Notebook: antibody Fv replacements against a Streptosporangiaceae ATP-binding protein

The target was an ATP-binding protein from Streptosporangiaceae, and the sequence used may be only one domain of it. The binder was an antibody Fv, one heavy and one light variable domain. Every structure and every outcome below was computed; none was measured at the bench. Residues were numbered sequentially along each chain, not by an antibody scheme.

Target sequence: MIAFQESWPITGDLPRLRRAVRRYAAAAGLAGQRLERVVLAVHEALANVVEHGGATGTLLLTRTGSDLVIDVTDVRGTLSAAHLPDRPPPRPERLDEGMGLWLIGRLVDAAAVDQRPGCSRIRLRMRLPAAPSAG

Starting design, heavy and light chains: VH: QVQLVQSGAEVKKPGSSVKVSCKVSGGTFKFDTINWVRQAPGQGLEWMGRIIASNGRTNYAQKFQGRVTITADESTSTAYMELSSLRSEDTAVYYCARGNIGKPMDIWGQGTMVTVSS VL: DIQMTQSPSSLSASVGDRVTITCQASQDINNFLNWYQHKPGKAPNLLISDASTLQTGVPSRFSGSGSGTHFTFTISSLQPEDIATYYCQHPGPRPPLTFGQGTKLEIK

Backbone model:
């Protein structure tokens, strides 16, 4: 009952964006701890864009037959785990896999970062439960 | 099913280099961190380094810094490990192993025997 | 860098025995510790993640426990197919991804 794909502009209204993610992920079949984990992971990615990316970009929610895919794109290309607040101080030169990105990766089934001029993207994937049986 | 298939065994002379390939099939290469781990005869497992496939960033164990280069080719879903200035103590089985960011190394290649003989 | 020290380095036991292997980290690593089985002629196999989480398909006779700096791996009833070298490994969050020296397990 959810759209194959749903797009949101990233703004500083993070609670609204989190509600959109929660609603979409729940409708796709995520529940319990897995639902809370994906919402938290997306929050960490969104906060990074808002705090360091100039609050511009796109939150894209996509449902395939077996996966929920969430793309957090920063159109200015500045997404970085090193900019996450209240984390331990940055250490030398592993920052895109550092505390924030590593934490995101532990929360979801898979995470990837794709950076190019004018665009940074964090892609999150959660496997969806198989189509429910009548049980 | 994700599978990691490595290139075949190699015999090398001291001072030369070796480049071992690791092809990932059955998954999405962009989500992978490819690690390289070796085992010399009579020794334990030794982590050498890794590459994050999505952005090409690498980390190397200090012991290998300056001699190891890990690369990835997204178009062929293949990671490579090149070890230069080979010595007899580099004789080992070299494994690639994948884990997504934040995840353990749960899928391993079959191993590549590299023999360095003088 | 974080060092991982396993004990014992080798162990001989009979089928049906309870086997215990320990791993000590040089610093507090919370529960970020994995256990691998490495059988002759095969690739290493992940058995346990995060100190105590059994991987899918791993027999229930395998278990792990601990946090901080001291970790324990147990086989409750040793089977012939358990002949292997067992490694603890700290996965991060930061490199290096250190392995212990290994514990070679043999059956009497």
């Amino acid at each position: 009952m959810i759209a194959f794909q749903e797009s949101w502009p990233i703004t500083g209204d993070l609670p609204r964006l989190r509600r959109a993610v929660r609603r979409y992920a729940a409708a796709a079949g995520l529940a319990g701890q897995r639902l809370e984990r994906v919402v938290l992971a997306v929050h960490e990615a969104l906060a990074n864009v808002v705090e360091h990316g100039g609050a511009t970009g796109t939150l894209l929610l996509t449902r395939t037959g077996s996966d929920l895919v969430i793309d957090v794109t920063d159109v200015r290309g500045t997404l970085s785990a090193a900019h996450l607040p209240d984390r331990p101080p940055p250490r030398p030169e592993r920052l895109d896999e550092g505390m924030g990105l590593w934490l995101i990766g532990r929360l979801v089934d898979a995470a990837a970062v794709d950076q190019r001029p004018g665009c940074s993207r964090i892609r999150l994937r959660m496997r969806l439960p198989a189509a429910p049986s009548a049980g | 099913q994700v599978q990691l298939v490595q290139s075949g065994a190699e015999v090398k002379k001291p001072g030369s280099s070796v480049k071992v390939s690791c092809k990932v099939s059955g998954g999405t290469f962009k989500f992978d961190t490819i690690n390289w781990v070796r085992q010399a005869p009579g020794q334990g497992l030794e982590w050498m380094g890794r590459i994050i496939a999505s952005n090409g960033r690498t980390n190397y164990a200090q012991k290998f810094q300056g001699r190891v280069t890990i690369t990835a080719d997204e178009s062929t879903s293949t990671a490579y490990m090149e070890l230069s200035s080979l010595r007899s103590e580099d004789t080992a089985v070299y494994y690639c192993a994948r884990g997504n960011i934040g995840k353990p190394m749960d899928i391993w290649g079959q191993g590549t025997m590299v023999t360095v003989s003088s | 860098d974080i060092q991982m020290t396993q004990s014992p380095s080798s162990l001989s036991a009979s089928v049906g025995d309870r086997v215990t292997i320990t791993c000590q980290a040089s610093q507090d690593i919370n529960n970020f510790l994995n256990w691998y089985q490495h059988k002759p002629g095969k690739a290493p196999n992940l058995l346990i993640s995060d100190a105590s989480t059994l991987q899918t398909g791993v027999p229930s006779r395998f278990s792990g426990s601990g946090s901080g700096t001291h970790f324990t791996f147990t086989i409750s009833s040793l089977q012939p197919e358990d002949i292997a070298t067992y490694y603890c490994q700290h996965p991060g969050p930061r490199p290096p991804l250190t392995f212990g020296q290994g514990t070679k397990l043999e059956i009497k």

In its modelled pose, the starting design sat on a helix, a loop and neighbouring strands of the target. Heavy Phe31, in CDR-H1, lay against target Ala110, Ala111, Ala112, Arg123 and Arg125, with heavy Lys30 beside it in a salt bridge to target Asp114. In CDR-H2, the heavy Ser54 side chain hydrogen-bonded to the backbone of target Val113, while heavy Asn55 and Arg57 engaged target Asp96. In CDR-H3, heavy Asn100 reached target Ala110 and Ala111, Ile101 met target Leu101, and Lys103 bonded to the backbone of target Gly105 and Val108. The light chain covered the helix: Phe32 against target Trp102 and Arg106, Asp50 in a salt bridge with target Arg106, and Pro93 against target Met99 and Trp102. This was the first parent sequence.

1. The first replacement was heavy Phe31Lys in CDR-H1. The phenylalanine had rested on the three target alanines, 110 to 112, and on target Arg123 and Arg125. The computed annotation was that Phe31Lys makes the binder bind the target worse, so the parent sequence stayed. The new lysine could not be placed reliably. Loss of the broad aromatic surface was the likely reason.

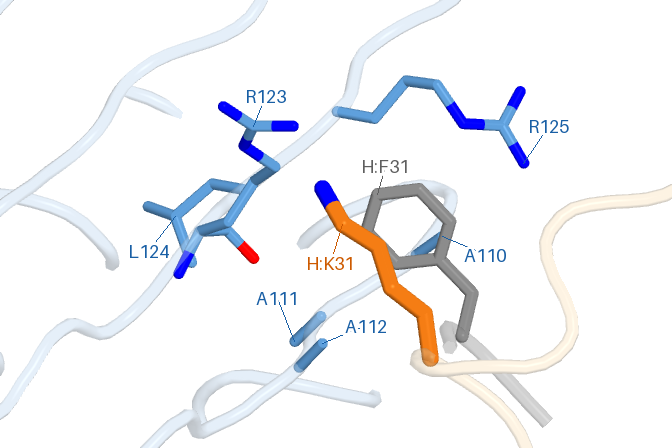
Heavy Phe31Lys laid onto the earlier pose, with the old side chain in gray, the new one in orange and target residues, including Ala110, Ala111, Ala112, Arg123 and Arg125, in blue. Throughout, dashed lines are the polar contacts of just the one model drawn; a bond that most other predictions lack is treated as absent in the text.

2. Heavy Gly102Leu placed a larger side chain in CDR-H3. The glycine had made only slight contact with target Trp102, Gly105 and Arg106. The variant's affinity for the target was estimated to be lower than that of the parent sequence, which was kept. No trustworthy position emerged for the leucine. Its added bulk was probably hard to fit where glycine had sat so near the target.

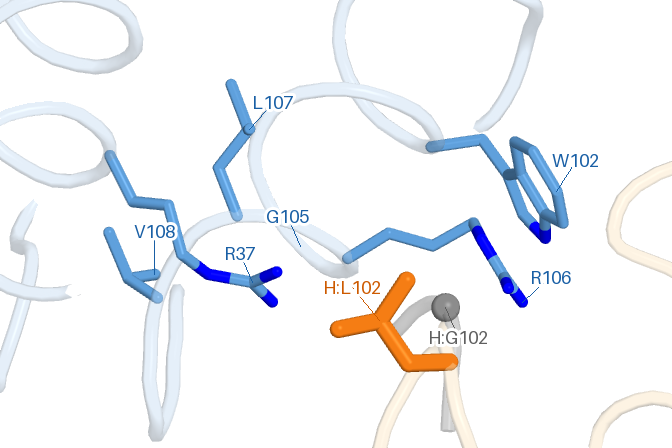
Heavy Gly102Leu laid onto the earlier pose, with target Trp102, Gly105, Arg106 and Val108 among the residues drawn.

3. Light Arg94Tyr changed a CDR-L3 residue that had held no lasting contact with the target. For binding to the target, the replacement was predicted to be detrimental, and arginine was retained. The tyrosine's placement was uncertain, and with no clear contact before or after, the model offered no explanation for the loss.

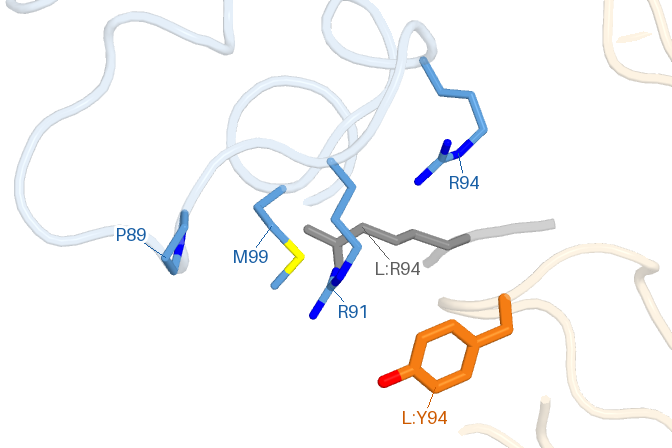
Light Arg94Tyr laid onto the earlier pose, with target Pro89, Arg91, Arg94 and Met99 drawn.

4. Heavy Phe31Arg returned to the CDR-H1 position that lay over the target's alanines and Arg123 and Arg125. The log entry for Phe31Arg against the parent sequence read: predicted worse. Phenylalanine stayed. The arginine had no dependable pose. It is long, but it lacks an aromatic ring and brings positive charge towards two target arginines, which probably counted against it.

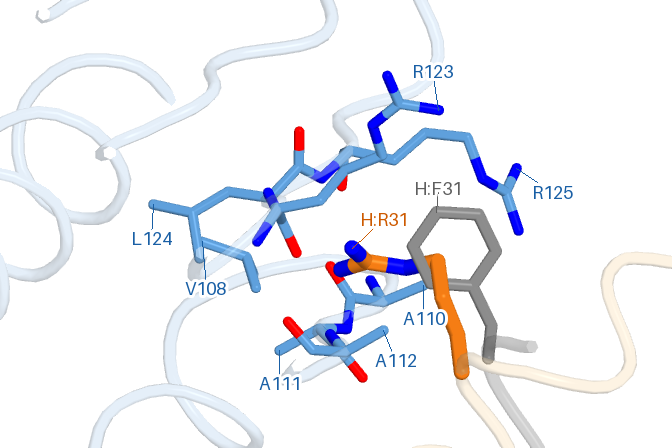
Heavy Phe31Arg laid onto the earlier pose, with target Ala110, Ala111, Ala112, Arg123 and Arg125 among the residues drawn.

5. Light Pro93Ile exchanged one nonpolar CDR-L3 residue for another. The proline had sat against target Met99 and Trp102. With this replacement, the complex was predicted to form less readily, and the parent sequence was unchanged. The isoleucine was not confidently positioned. Nonpolar character alone was apparently not enough here; the compact proline ring may have suited the spot better.

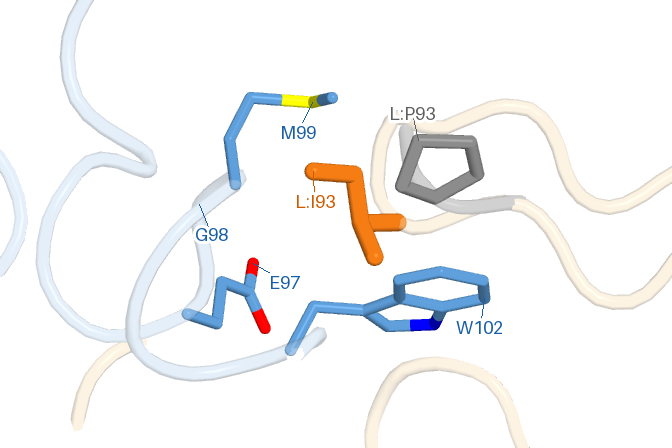
Light Pro93Ile laid onto the earlier pose, with target Glu97, Gly98, Met99 and Trp102 drawn.

6. Heavy Phe31Leu kept a nonpolar side chain at the position facing target Ala110 to Ala112, Arg123 and Arg125, but removed the aromatic ring. By the computed annotation, it makes the binder bind the target worse. It was not carried forward. The leucine's location was unclear, and its smaller, non-aromatic side chain probably covered this surface less well than phenylalanine.

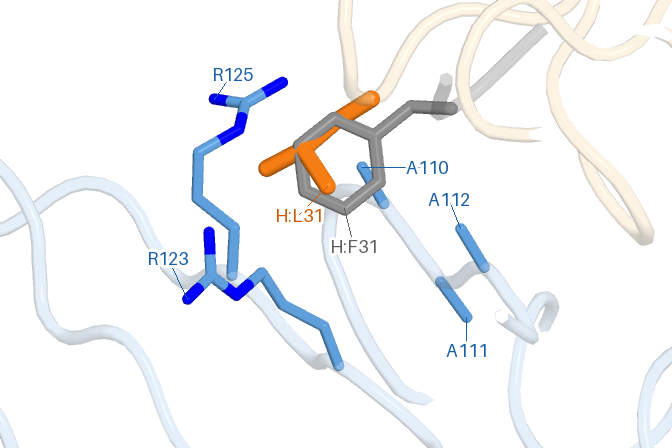
Heavy Phe31Leu, with target Ala110, Ala111, Ala112, Arg123 and Arg125 drawn.

7. Light Asp50Ser altered the CDR-L2 residue that had formed a salt bridge with target Arg106. The variant's affinity for the target was estimated to be lower than that of the parent sequence, so the aspartate remained. The serine had no well-supported pose. Being uncharged, it could not replace the ionic partner of Arg106, which probably explained the decline.

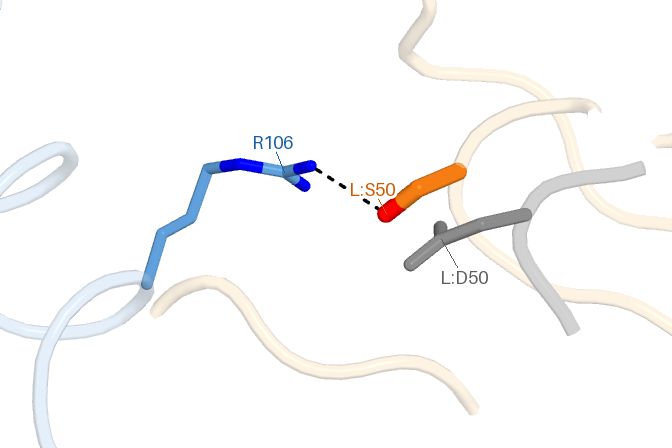
Light Asp50Ser, with target Arg106 drawn.

8. Light Pro93Trp put a large aromatic side chain where proline had touched target Met99 and Trp102. For target binding, the replacement was predicted to be detrimental, and proline was kept. The model could not settle the tryptophan. As with isoleucine, a larger nonpolar side chain did not help, perhaps because the space was better matched to proline.

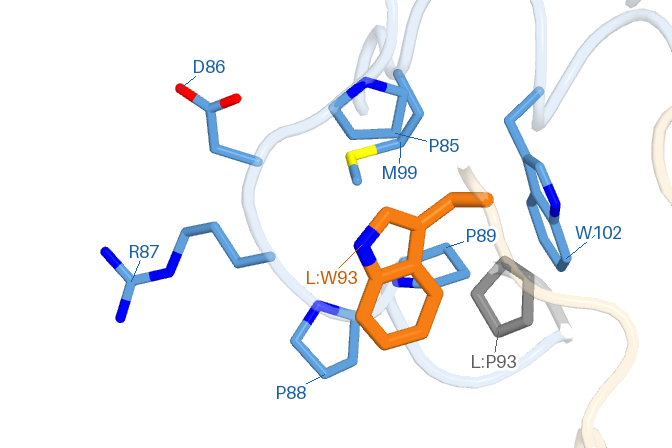
Light Pro93Trp, with target Met99 and Trp102 among the residues drawn.

9. Heavy Asn100Asp exchanged a neutral CDR-H3 side chain for a negatively charged one. The asparagine had contacted target Ala110 and hydrogen-bonded to the backbone of target Ala111. Logged against the parent sequence, Asn100Asp was predicted to be worse, and asparagine stayed. The aspartate lacked a firm placement. Negative charge near target Asp109 was a plausible cause.

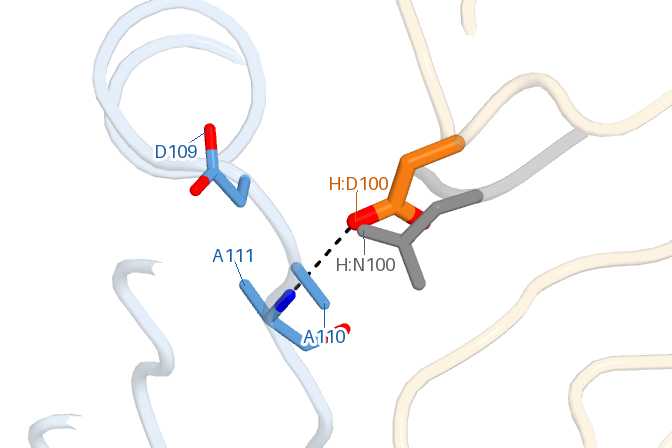
Heavy Asn100Asp, with target Asp109, Ala110 and Ala111 drawn.

10. Heavy Asn55His changed the CDR-H2 residue that had hydrogen-bonded to target Asp96. With it, the complex was predicted to form about as readily as before, and the parent sequence was left as it was. The whole pose shifted: histidine now lay against target Ala81, while heavy Ser54 lost its hydrogen bond to the backbone of target Val113. New and lost contacts may have roughly offset each other.

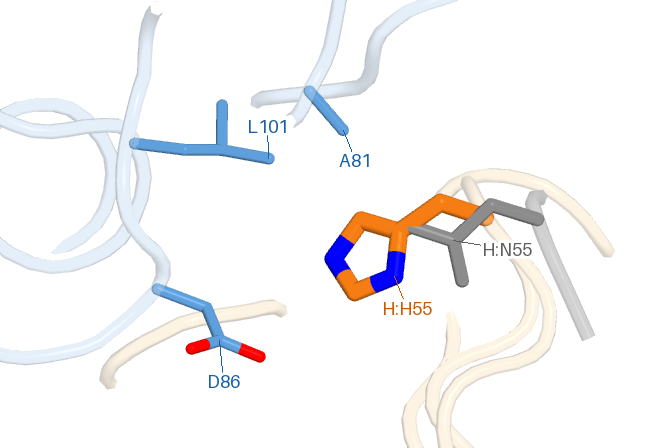
Heavy Asn55His, with the old binder laid onto the new pose and target Ala81, Asp86 and Leu101 drawn.

11. Heavy Thr28Asp introduced a negative charge in CDR-H1, where threonine had no steady partner on the target. The computed annotation was that Thr28Asp makes the binder bind the target better. It was carried forward, and the sequence containing it became the parent. The aspartate made only light contact with target Arg125, but attraction between their opposite charges was a reasonable explanation.

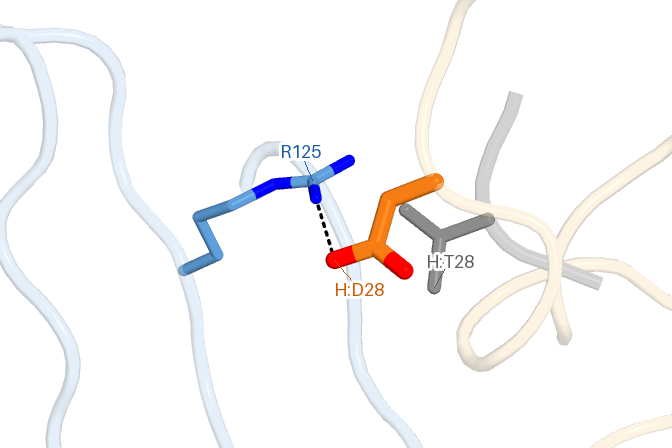
Heavy Thr28Asp, with target Arg125 drawn.

12. Heavy Phe31Asn, now tried beside Asp28, replaced the aromatic residue over target Ala110 to Ala112, Arg123 and Arg125 with a small polar one. The variant's affinity was estimated to be far lower than that of the parent sequence, so phenylalanine remained. The asparagine had no convincing pose. It offered neither the size nor the aromatic surface of phenylalanine, the probable basis of this large loss.

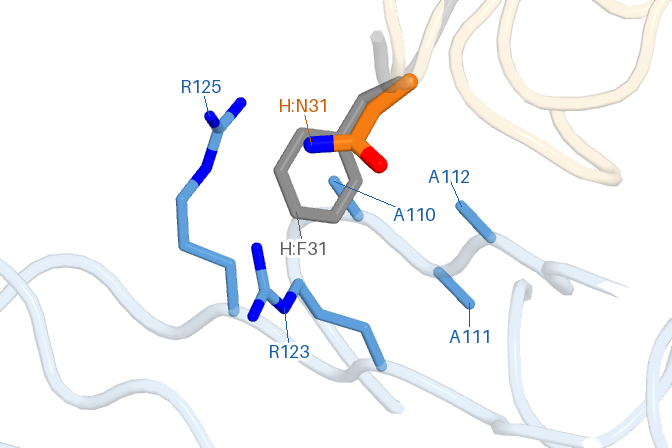
Heavy Phe31Asn laid onto the earlier pose, with target Ala110, Ala111, Ala112, Arg123 and Arg125 drawn.

13. Heavy Ser54Ala removed a hydroxyl from CDR-H2. The serine side chain had hydrogen-bonded to the backbone of target Val113. For binding to the target, the replacement was predicted to be detrimental, and serine was retained. The alanine made only faint contact with target Ala112 and Val113. It could not form the side-chain hydrogen bond, which likely accounted for the drop.

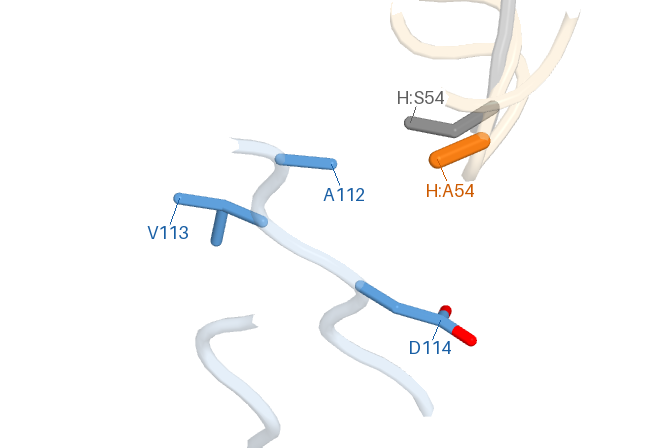
Heavy Ser54Ala, with target Ala112, Val113 and Asp114 drawn.

14. Light Gly92Ser added a small polar side chain in CDR-L3, where glycine had lightly touched target Trp102. The log entry against the parent sequence read: predicted equivalent. The replacement was not kept. The serine held no consistent contact with the target, so the position appeared to contribute little in either form.

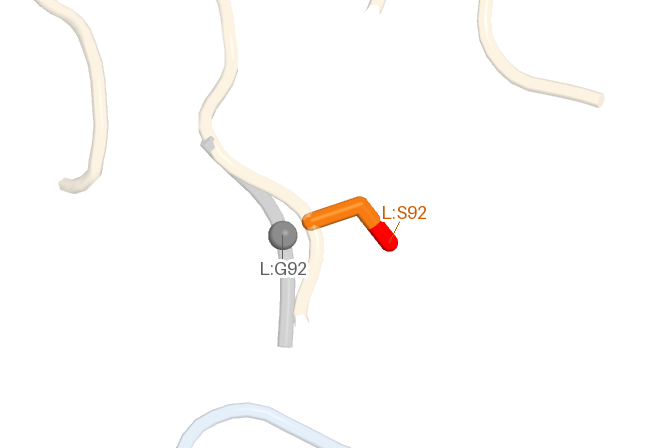
Light Gly92Ser, with the old binder laid onto the new pose and no target residue close enough to be drawn.

15. Heavy Lys30Glu reversed a charge in CDR-H1. Lysine had paired with target Asp114 in the starting pose, but in the current parent sequence its notable feature was its closeness to the like-charged target Arg121. With glutamate, the complex was predicted to form far more readily. This replacement joined Asp28 in a new parent sequence. Glutamate lay against target Ala112 and formed salt bridges with target Arg121 and Arg123; replacing repulsion with attraction was the likely reason.

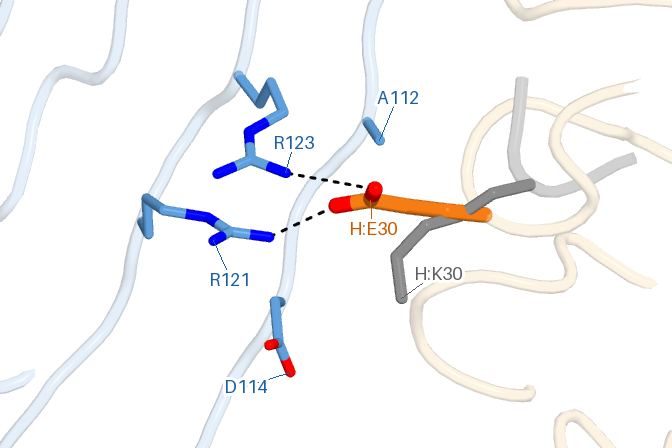
Heavy Lys30Glu, with target Ala112, Asp114, Arg121 and Arg123 drawn.

16. Heavy Asn100Leu revisited CDR-H3 with a nonpolar side chain. In the current parent sequence, asparagine only grazed target Asp109 and Ala110. By the computed annotation, Asn100Leu makes the binder bind the target better, and it was carried forward with Asp28 and Glu30. Leucine showed the same light contacts as asparagine, so the contacts did not explain the gain.

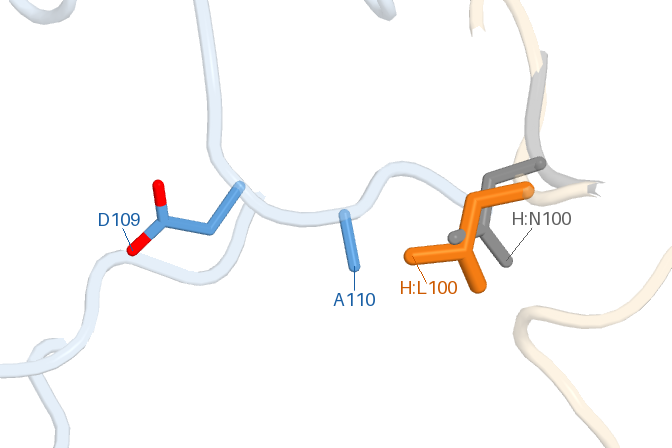
Heavy Asn100Leu, with target Asp109 and Ala110 drawn.

17. Heavy Glu30Lys restored the original residue at position 30 while leaving Asp28 and Leu100 in place. The glutamate had formed salt bridges with target Arg121 and Arg123. The variant's affinity was estimated to be lower than that of the parent sequence, so glutamate stayed. Lysine regained its salt bridge with target Asp114 but again sat near Arg121. One favourable pairing probably did not make up for two lost ones and the renewed repulsion.

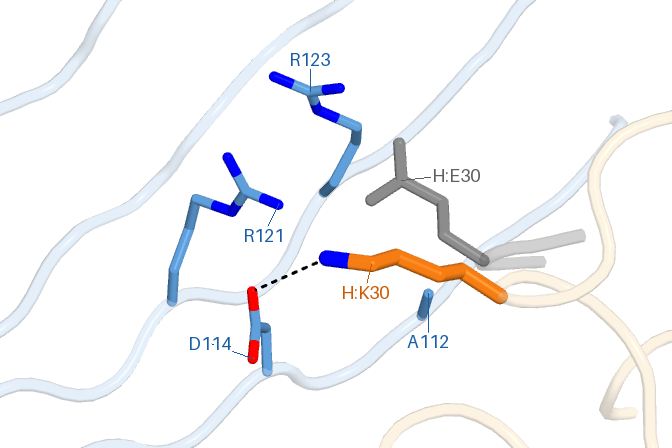
Heavy Glu30Lys, with target Ala112, Asp114, Arg121 and Arg123 drawn.

The best design overall was therefore the starting Fv with heavy Thr28Asp/Lys30Glu/Asn100Leu, predicted to bind far better than the original.

Final design, heavy and light chains: VH: QVQLVQSGAEVKKPGSSVKVSCKVSGGDFEFDTINWVRQAPGQGLEWMGRIIASNGRTNYAQKFQGRVTITADESTSTAYMELSSLRSEDTAVYYCARGLIGKPMDIWGQGTMVTVSS VL: DIQMTQSPSSLSASVGDRVTITCQASQDINNFLNWYQHKPGKAPNLLISDASTLQTGVPSRFSGSGSGTHFTFTISSLQPEDIATYYCQHPGPRPPLTFGQGTKLEIK

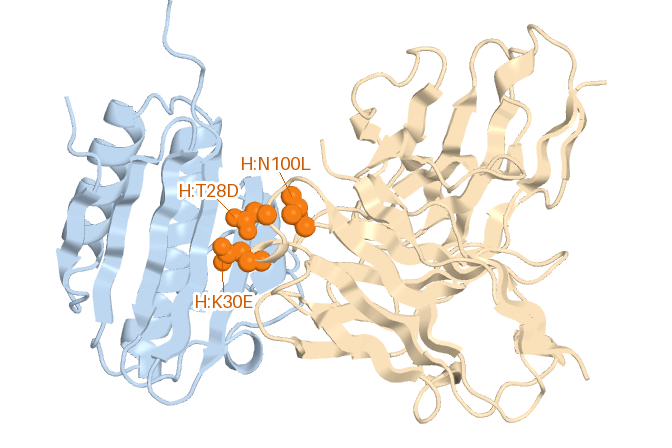
The whole final complex, with the target in pale blue, the binder in pale orange and the side chains that differ from the start as orange spheres.

In the final model, heavy Asp28 formed a salt bridge with target Arg125, and heavy Glu30 kept its pairs with target Arg121 and Arg123. The predictions favored negative side chains at these two positions, facing the target's arginine-rich strands. The evidence was strongest at position 30, where glutamate gained and a return to lysine lost. Between them, heavy position 31 favored phenylalanine: lysine, arginine, leucine and asparagine were all predicted to be worse.

Heavy position 54 favored a side chain able to hydrogen-bond to the backbone of target Val113, as serine did. At heavy position 100, leucine was favored and aspartate was not, though they were tested in different parent sequences and the reason for leucine's gain remained open. Heavy position 102 favored glycine over bulky leucine.

On the light chain, the predictions favored a negative residue at position 50 for target Arg106 and compact proline at position 93 near target Trp102. Arginine at position 94 was also preferred to tyrosine, without a clear reason. Heavy Ile101 and Lys103 and light Phe32 kept their contacts in the final model but were never varied, so their importance was only suggested.

Overall, this target appeared to want negative charge opposite its arginines, an aromatic residue over its alanine strand and small residues where space seemed limited. The predictions advised against positive charge near target Arg121, loss of the aromatic ring at heavy position 31, and added bulk at heavy position 102 or light position 93.